# Shaping a minibinder against a Polaribacter GxxExxY protein

The target was a GxxExxY protein from Polaribacter, or possibly one domain of it. Its binding site combined a helical face with a neighbouring strand.

Target sequence: MEKNSESNYQFGEITNKIIQAFYQVYNEIGFGFEKEVYINSLDLAFKNLNLNSEKNREIEILFNNEKVGVYNANLIVEEKILVQVFCVENFFENLEQKVYNELKLSKYNIALILNFGIKPEFKRKQI

Starting 82-residue minibinder: DEEEEEEEEMEDYLMGFQALMAYAKSKGMSSEALREFERYMREFEENMRRVRRGEMSMEELREFVRKMERFLRRQGFKVSVQ

Predicted structure:
């Protein structure tokens, strides 16, 4: 409601900068490197765009308030947007579902999926 | 539902092209090419409105997106918005 309206406005500017950084990194580095290269490059590009981010935060998966596992948030931008990085040849629907499930199990409402494959592909998932 | 999915698809296209515009400006795209990109963006935004009004199909919009992608590739950008 009220939060969603403000969040959408803020997220619009933040997501634009994230996607700008994605295209910058892809166009300047290309594909074929390990995932960590892109995570680090994105973090640097975010800094140049005045975005704060945290790399590789471990997020607990809970069932009935008990820890049953973890997943890695490749980047958390402005403590608001989950960014997951892939380096796959073809972007598949099951990757979108995986990130959507991760998002549902987090406190965040929006995720960006960035694929450094033979094409620079991105998708947005939102709750 | 199908309408919600199509709206999200259109919004993602807009986000991608807006980000590409910002990146292109930072890389020093020529003034002429940038003006052409701006014309494409205005037409794209109008086409989104036409889809919402039922005056254009999503497939027609996707074809226009492919035209924009071809333009950007001719300018030397590695791009995929679809």
């Amino acid at each position: 409601m009220e939060k969603n309206s403000e969040s959408n406005y803020q997220f619009g500017e933040i997501t634009n900068k994230i996607i700008q950084a994605f295209y910058q990194v892809y166009n300047e580095i290309g594909f074929g490197f390990e995932k960590e290269v892109y995570i680090n490059s994105l973090d640097l590009a975010f800094k140049n765009l005045n975005l704060n981010s945290e790399k590789n935060r471990e997020i607990e998966i809970l069932f009935n308030n008990e820890k049953v596992g973890v997943y890695n948030a490749n980047l958390i931008v402005e403590e608001k947007i989950l960014v997951q990085v892939f380096c796959v040849e073809n972007f598949f629907e099951n990757l979108e579902q995986k990130v959507y499930n991760e998002l549902k199990l987090s406190k965040y409402n929006i995720a960006l999926i960035l694929n450094f494959g033979i094409k620079p592909e991105f998708k947005r998932k939102q709750i | 539902d199908e309408e919600e999915e199509e709206e999200e698809e259109m919004e993602d296209y807009l986000m991608g092209f807006q980000a590409l515009m910002a990146y292109a400006k930072s890389k020093g795209m020529s003034s002429e090419a940038l003006r052409e990109f701006e014309r494409y963006m205005r037409e794209f935004e109008e086409n989104m409105r036409r889809v919402r009004r039922g005056e254009m199909s999503m497939e027609e919009l996707r074809e226009f997106v492919r035209k924009m992608e071809r333009f950007l590739r001719r300018q030397g950008f590695k791009v995929s918005v679809q």

The binder's first helix lay against target Ile19, Gln20 and Tyr23 and reached Arg124 on the strand. Its C-terminal loop met target Tyr23, Tyr26, Asn27, Lys119 and Pro120.

All structures and changes in binding described here were computed, not measured. Each variant carried replacements in the incumbent, the best binder up to that point.

## The first helix and the flanking loop

D12V and V81W changed an aspartate that formed a salt bridge with target Arg124 and a loop valine that grazed target Tyr23. With these replacements, the modelled complex seemed more loosely bound. Val12 rested on target Phe122 and binder Glu8 paired with target Arg124, but binder Ser80 lost its backbone hydrogen bond to target Tyr23. The new contacts may not have repaid those lost.

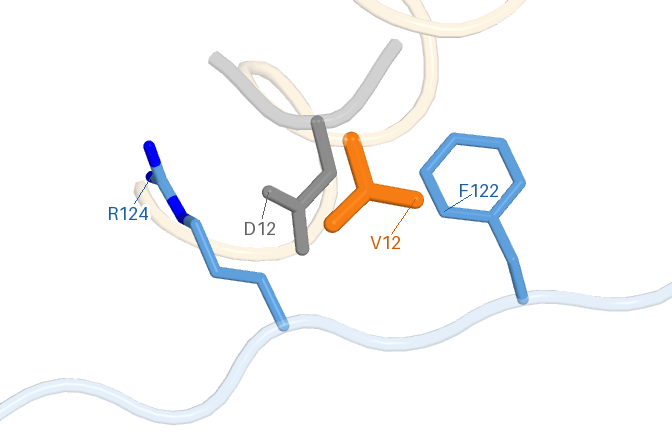
D12V beside target Phe122 and Arg124, with the old side chain gray, the new one orange and target residues blue. In every panel, a dashed line is a polar contact in that particular model; the description keeps to bonds found in a majority of the models.

The next variant combined E11Q, A19Q, F77W and S80A. On the target, Arg124 had paired with Glu11, Ile19 and Gln20 had cradled Ala19, Asn27 had brushed Phe77, and Tyr23, Lys119 and Pro120 had held Ser80. Against the incumbent, predicted binding was far weaker. Gln19 reached target Asn16, but position 11 lost its salt bridge and position 80 its hydrogen bond. Glutamine may have been too large for the space between the helices.

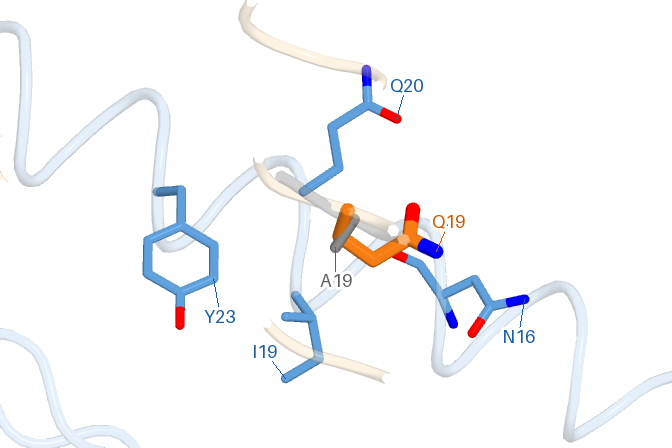
A19Q among target Asn16, Ile19, Gln20 and Tyr23.

M15Q and A22D replaced a helix methionine lying on target Ile19 and Arg124 and an alanine against target Gln20. Following these changes, the complex showed impaired binding in the prediction. Gln15 hydrogen-bonded to target Thr15 and Arg124, and Asp22 to target Asn16. Stripping water from these polar groups probably cost more than the bonds returned.

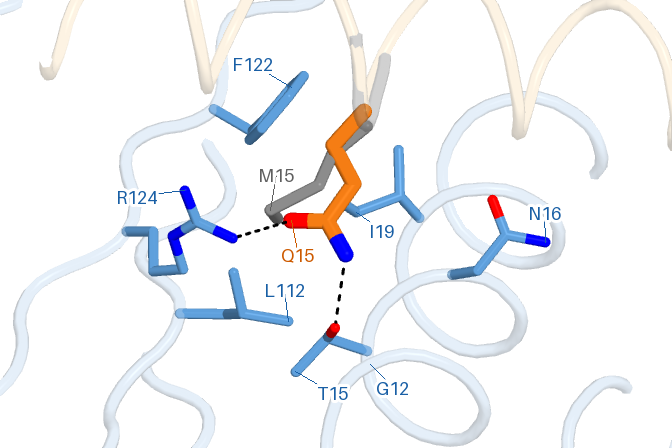
M15Q with target Thr15, Ile19, Phe122 and Arg124.

D12S, M15N, L20E and A22R altered helix residues that touched target Arg124, Ile19, Tyr23 and Gln20, respectively. With all four, the modelled complex seemed far more loosely bound. The binder could not be placed reliably, perhaps because a salt bridge and much of its nonpolar face had gone together.

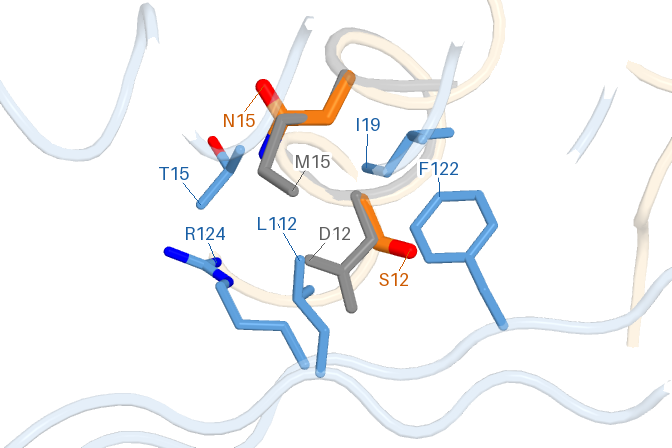
M15N and D12S, overlaid on the earlier design's pose, near target Ile19, Phe122 and Arg124.

G16M and L20V changed a helix glycine lying near target Ile19, Tyr23 and Phe122 and a leucine resting on that tyrosine. Relative to the incumbent, computed binding was much weaker. Met16 contacted both rings and Val20 still met the tyrosine, but the binder's own Tyr23 lost its packing against target Tyr23. A side chain at position 16 may have wedged the helices apart.

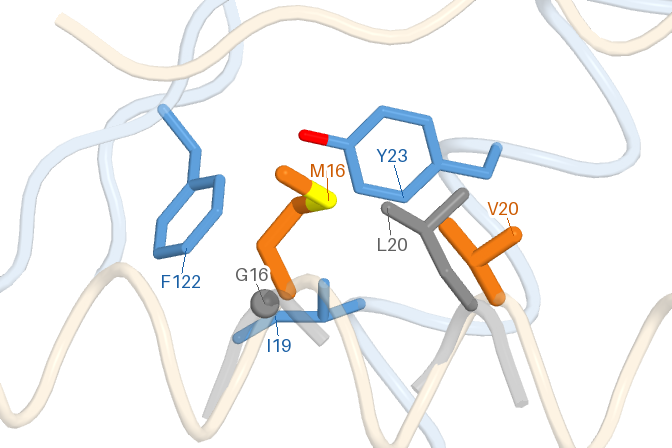
G16M and L20V facing target Ile19, Tyr23 and Phe122.

M15N and F77Y replaced the methionine on target Ile19 and Arg124 and the loop phenylalanine near target Asn27. Afterwards, the complex showed poorer predicted binding. Tyr77 remained peripheral, Asn15 hardly reached the target, and the two Tyr23 rings again lost contact. Asparagine was probably too short and polar for this patch.

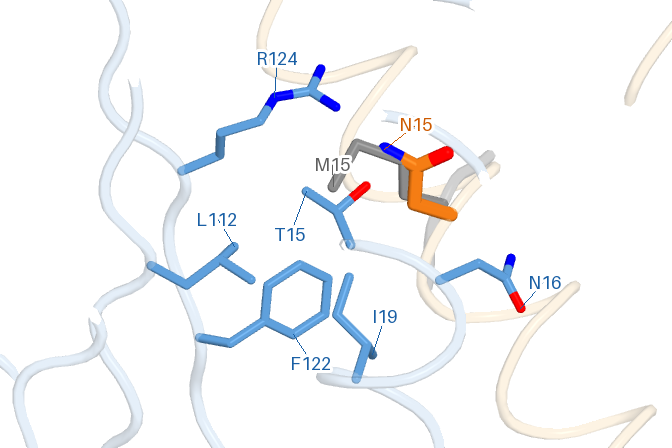
M15N near target Asn16, Ile19 and Arg124.

A19M, A22Y, Y23I and V79A changed two alanines against target Gln20, the tyrosine spanning target Tyr23, Gln24 and Asn27, and a loop valine near target Pro120. With this set, the modelled complex seemed much looser. No dependable binding arrangement emerged, and crowding at the former alanines was one plausible cause.

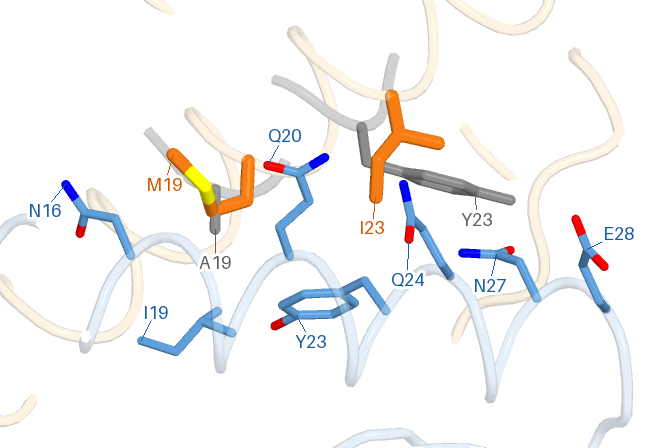
Y23I and A19M with target Ile19, Gln20, Tyr23 and Asn27.

E11Y, M15L, A19F and V81A replaced a glutamate paired with target Arg124, two residues on target Ile19, and a valine skimming target Tyr23. Against the incumbent, expected binding was far weaker. The binder's placement was again uncertain, which would fit a bulky residue at position 19 obstructing the approach.

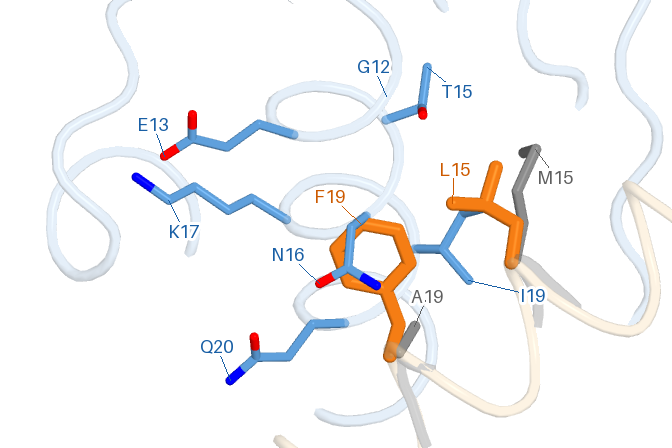
M15L and A19F, overlaid on the earlier design's pose, beside target Thr15, Asn16, Ile19 and Gln20.

M15I and S80H changed the methionine on target Ile19 and Arg124 and the loop serine on target Lys119 and Pro120. Following these replacements, the complex showed improved predicted binding, and the variant became the incumbent. Ile15 added target Thr15 and Phe122 to the old contacts. His80 kept the backbone bond to target Tyr23 and also reached Glu121, while binder Gln18 hydrogen-bonded to target Asn16. Fuller packing at either position could explain the gain.

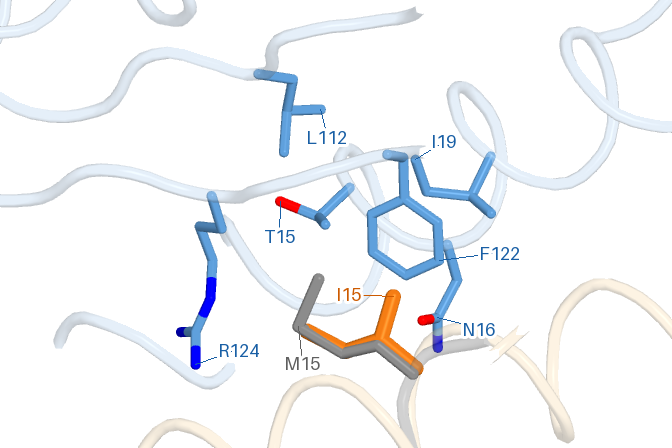
M15I among target Thr15, Ile19, Phe122 and Arg124.

## The rim and the central helical contact

E11A, R49F, F77N and K78Y came next. Glu11 had paired with target Arg124, Arg49 in the second helix had no steady partner, and Phe77 had grazed target Asn27. Lys78 had lain along target Tyr26 and Asn27, with a backbone hydrogen bond to the latter. With these changes, the modelled complex seemed far more loosely bound. The salt bridge vanished, positions 77 and 78 disengaged, and binder Ile15 lost most of its packing, suggesting that the whole binder had shifted.

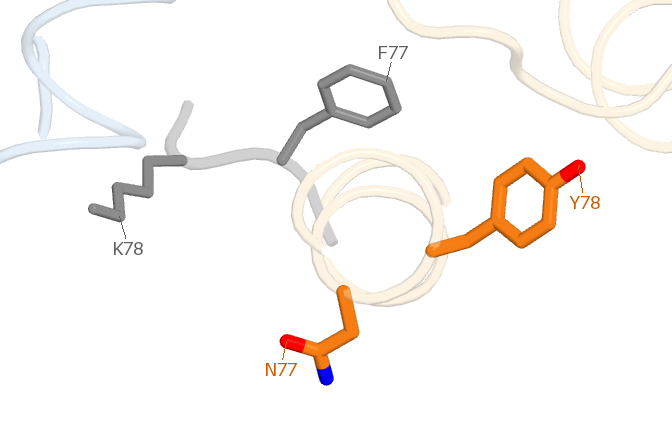
K78Y and F77N, with the old binder overlaid on the new pose and no target residue close enough to draw.

I15L and L20W replaced the isoleucine spanning target Thr15, Ile19, Phe122 and Arg124 and the leucine on target Tyr23. Compared with the incumbent, predicted binding was much weaker. Leu15 no longer met target Arg124, Trp20 extended to target Asn27, and binder Gln18 and His80 lost their hydrogen bonds. The large indole may have displaced the loop, or leucine's different branching may have fitted less well.

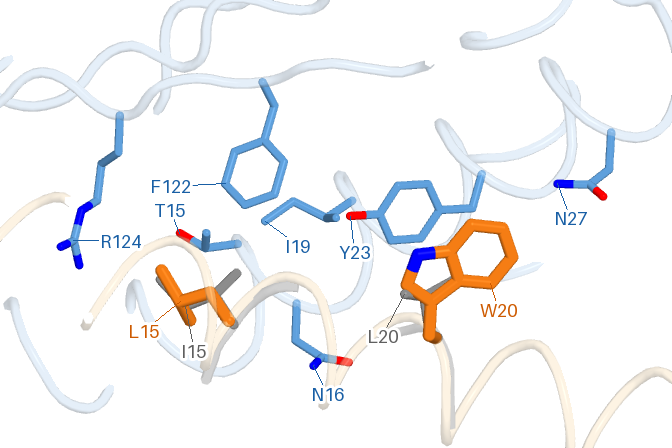
I15L and L20W with target Ile19, Tyr23, Asn27 and Phe122.

A19S and A22V enlarged the two alanines against target Gln20, the first of which also touched target Ile19 and Tyr23. Following this pair, the complex showed reduced computed binding. Both kept contact with Gln20, and Ser19 hydrogen-bonded to the backbone of target Asn16. The contacts did not explain the decline, though space may have been tight.

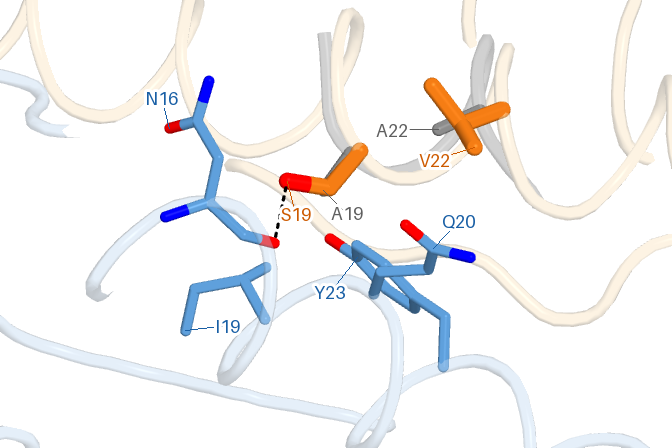
A19S and A22V opposite target Asn16, Ile19, Gln20 and Tyr23.

E8Y, L20N, F77W and K78S changed two residues that skimmed target Arg124 and Asn27, along with the leucine on target Tyr23 and the lysine on target Tyr26 and Asn27. With these, the modelled complex seemed far looser. No reliable placement was found, possibly because helix and loop lost packing at once.

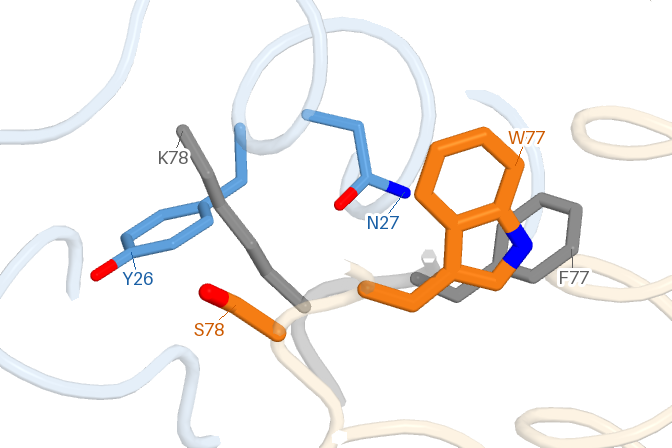
K78S and F77W near target Tyr26 and Asn27.

E11K and R49W reversed a charge paired with target Arg124 and changed a second-helix residue without lasting target contact. Against the incumbent, predicted binding was about equivalent, and the variant was not kept. Trp49 found no steady partner and Lys11 only grazed the arginine, but binder Glu8 took over the salt bridge, probably compensating.

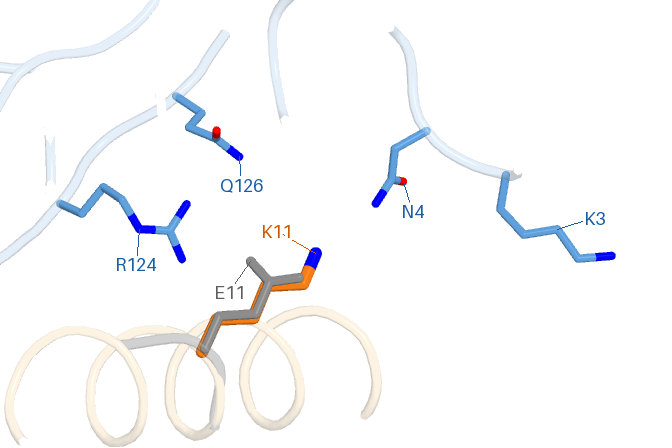
E11K near target Lys3, Asn4, Arg124 and Gln126.

## Around target Tyr23, Tyr26 and Asn27

E8N and Y23R replaced a glutamate near target Arg124 and the helix tyrosine covering target Tyr23, Gln24 and Asn27. After these replacements, the complex showed impaired modelled binding. Arg23 kept the first two contacts but missed Asn27, and binder Gln18 lost its hydrogen bond. A flat ring probably covered this surface better than a flexible, charged chain.

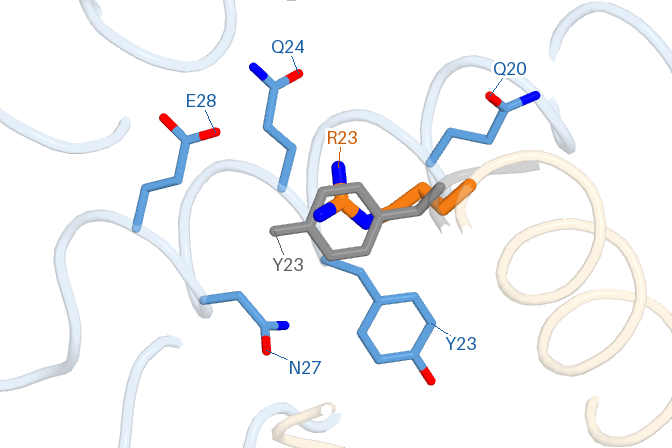
Binder Y23R against target Tyr23, Gln24, Asn27 and Glu28.

G16L and K78S changed the glycine near target Tyr23 and Phe122 and the lysine along target Tyr26 and Asn27. With both, the predicted complex seemed more loosely bound. Leu16 met Tyr23 and Phe122, while Ser78 kept its backbone bond to Asn27 but stopped packing against it. Binder His80 lost its backbone bond, again suggesting that bulk at position 16 disturbed nearby contacts.

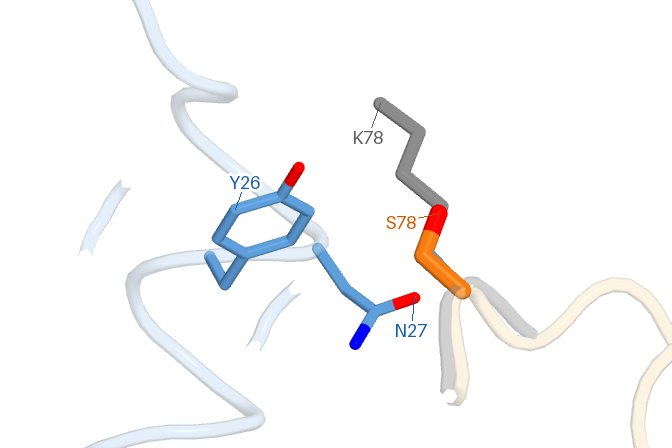
K78S beside target Tyr26 and Asn27.

Q18E, A19G, L20M and F44L were made together. Gln18 had bonded to target Asn16, Ala19 had touched target Ile19, Gln20 and Tyr23, and Leu20 had rested on that tyrosine. Phe44, in the second helix, had no steady target contact. Against the incumbent, predicted binding was stronger, and all four were carried forward. Gly19 now bonded to target Asn16 through its backbone, while Glu18 only brushed it. Met20 and binder Val79 both lay against target Tyr23. Glycine may have allowed a closer approach, with flexible methionine adapting to it. Binder Tyr23 also bonded to target Glu28, although that bond had appeared in several rejected variants too.

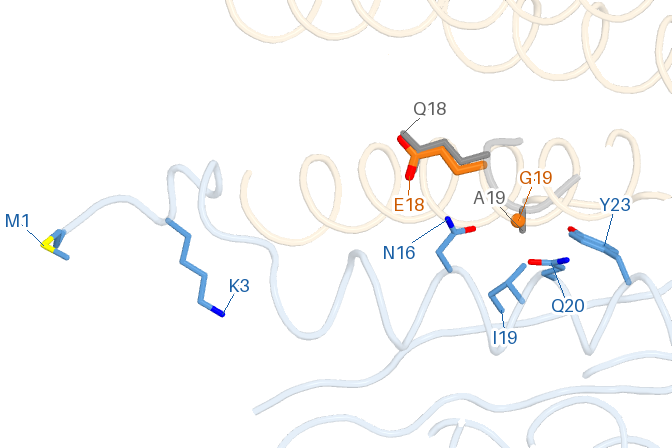
A19G and Q18E beside target Asn16, Ile19, Gln20 and Tyr23.

M20L, A22Q, K78R and V81I changed the methionine on target Tyr23, the alanine on target Gln20, the lysine on target Tyr26 and Asn27, and a peripheral loop valine. Following these changes, the complex showed poorer predicted binding. Leu20 and Gln22 kept their partners, but Arg78 stopped packing against Asn27. Target Tyr23 lost both its contact with binder Val79 and its bond from binder His80, so the loop was probably less well seated.

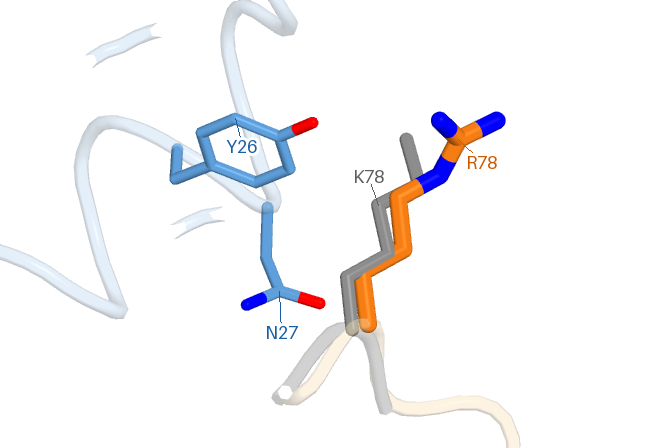
K78R beside target Tyr26 and Asn27.

## The interface as a whole

The best design carried M15I, Q18E, A19G, L20M, F44L and S80H, and was predicted to bind more tightly than the starting design.

Final sequence: DEEEEEEEEMEDYLIGFEGMMAYAKSKGMSSEALREFERYMRELEENMRRVRRGEMSMEELREFVRKMERFLRRQGFKVHVQ

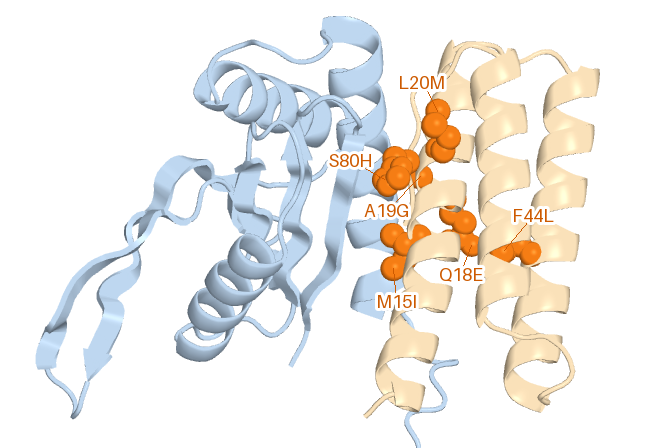
The final complex, with the target pale blue, the binder pale orange and side chains that differ from the start as orange spheres.

Every variant combined replacements, so preferences at single positions remained inferences. Along the binder's first helix, the predictions favored a nonpolar isoleucine at 15 against target Thr15, Phe122 and Arg124, methionine at 20 on target Tyr23, and an aromatic ring at 23. Between these they favored very small residues: glycine at 16 and 19, and alanine at 22. Acidic side chains suited target Arg124, with binder Glu8 apparently able to stand in for Glu11.

In the binder's loop, the predictions favored Lys78 and His80, holding backbone hydrogen bonds to target Asn27 and Tyr23. They disfavored variants with polar residues at 15 or 20, tryptophan or valine at 20, larger side chains at 16, 19 or 22, or a replacement for Lys78, even when new contacts appeared.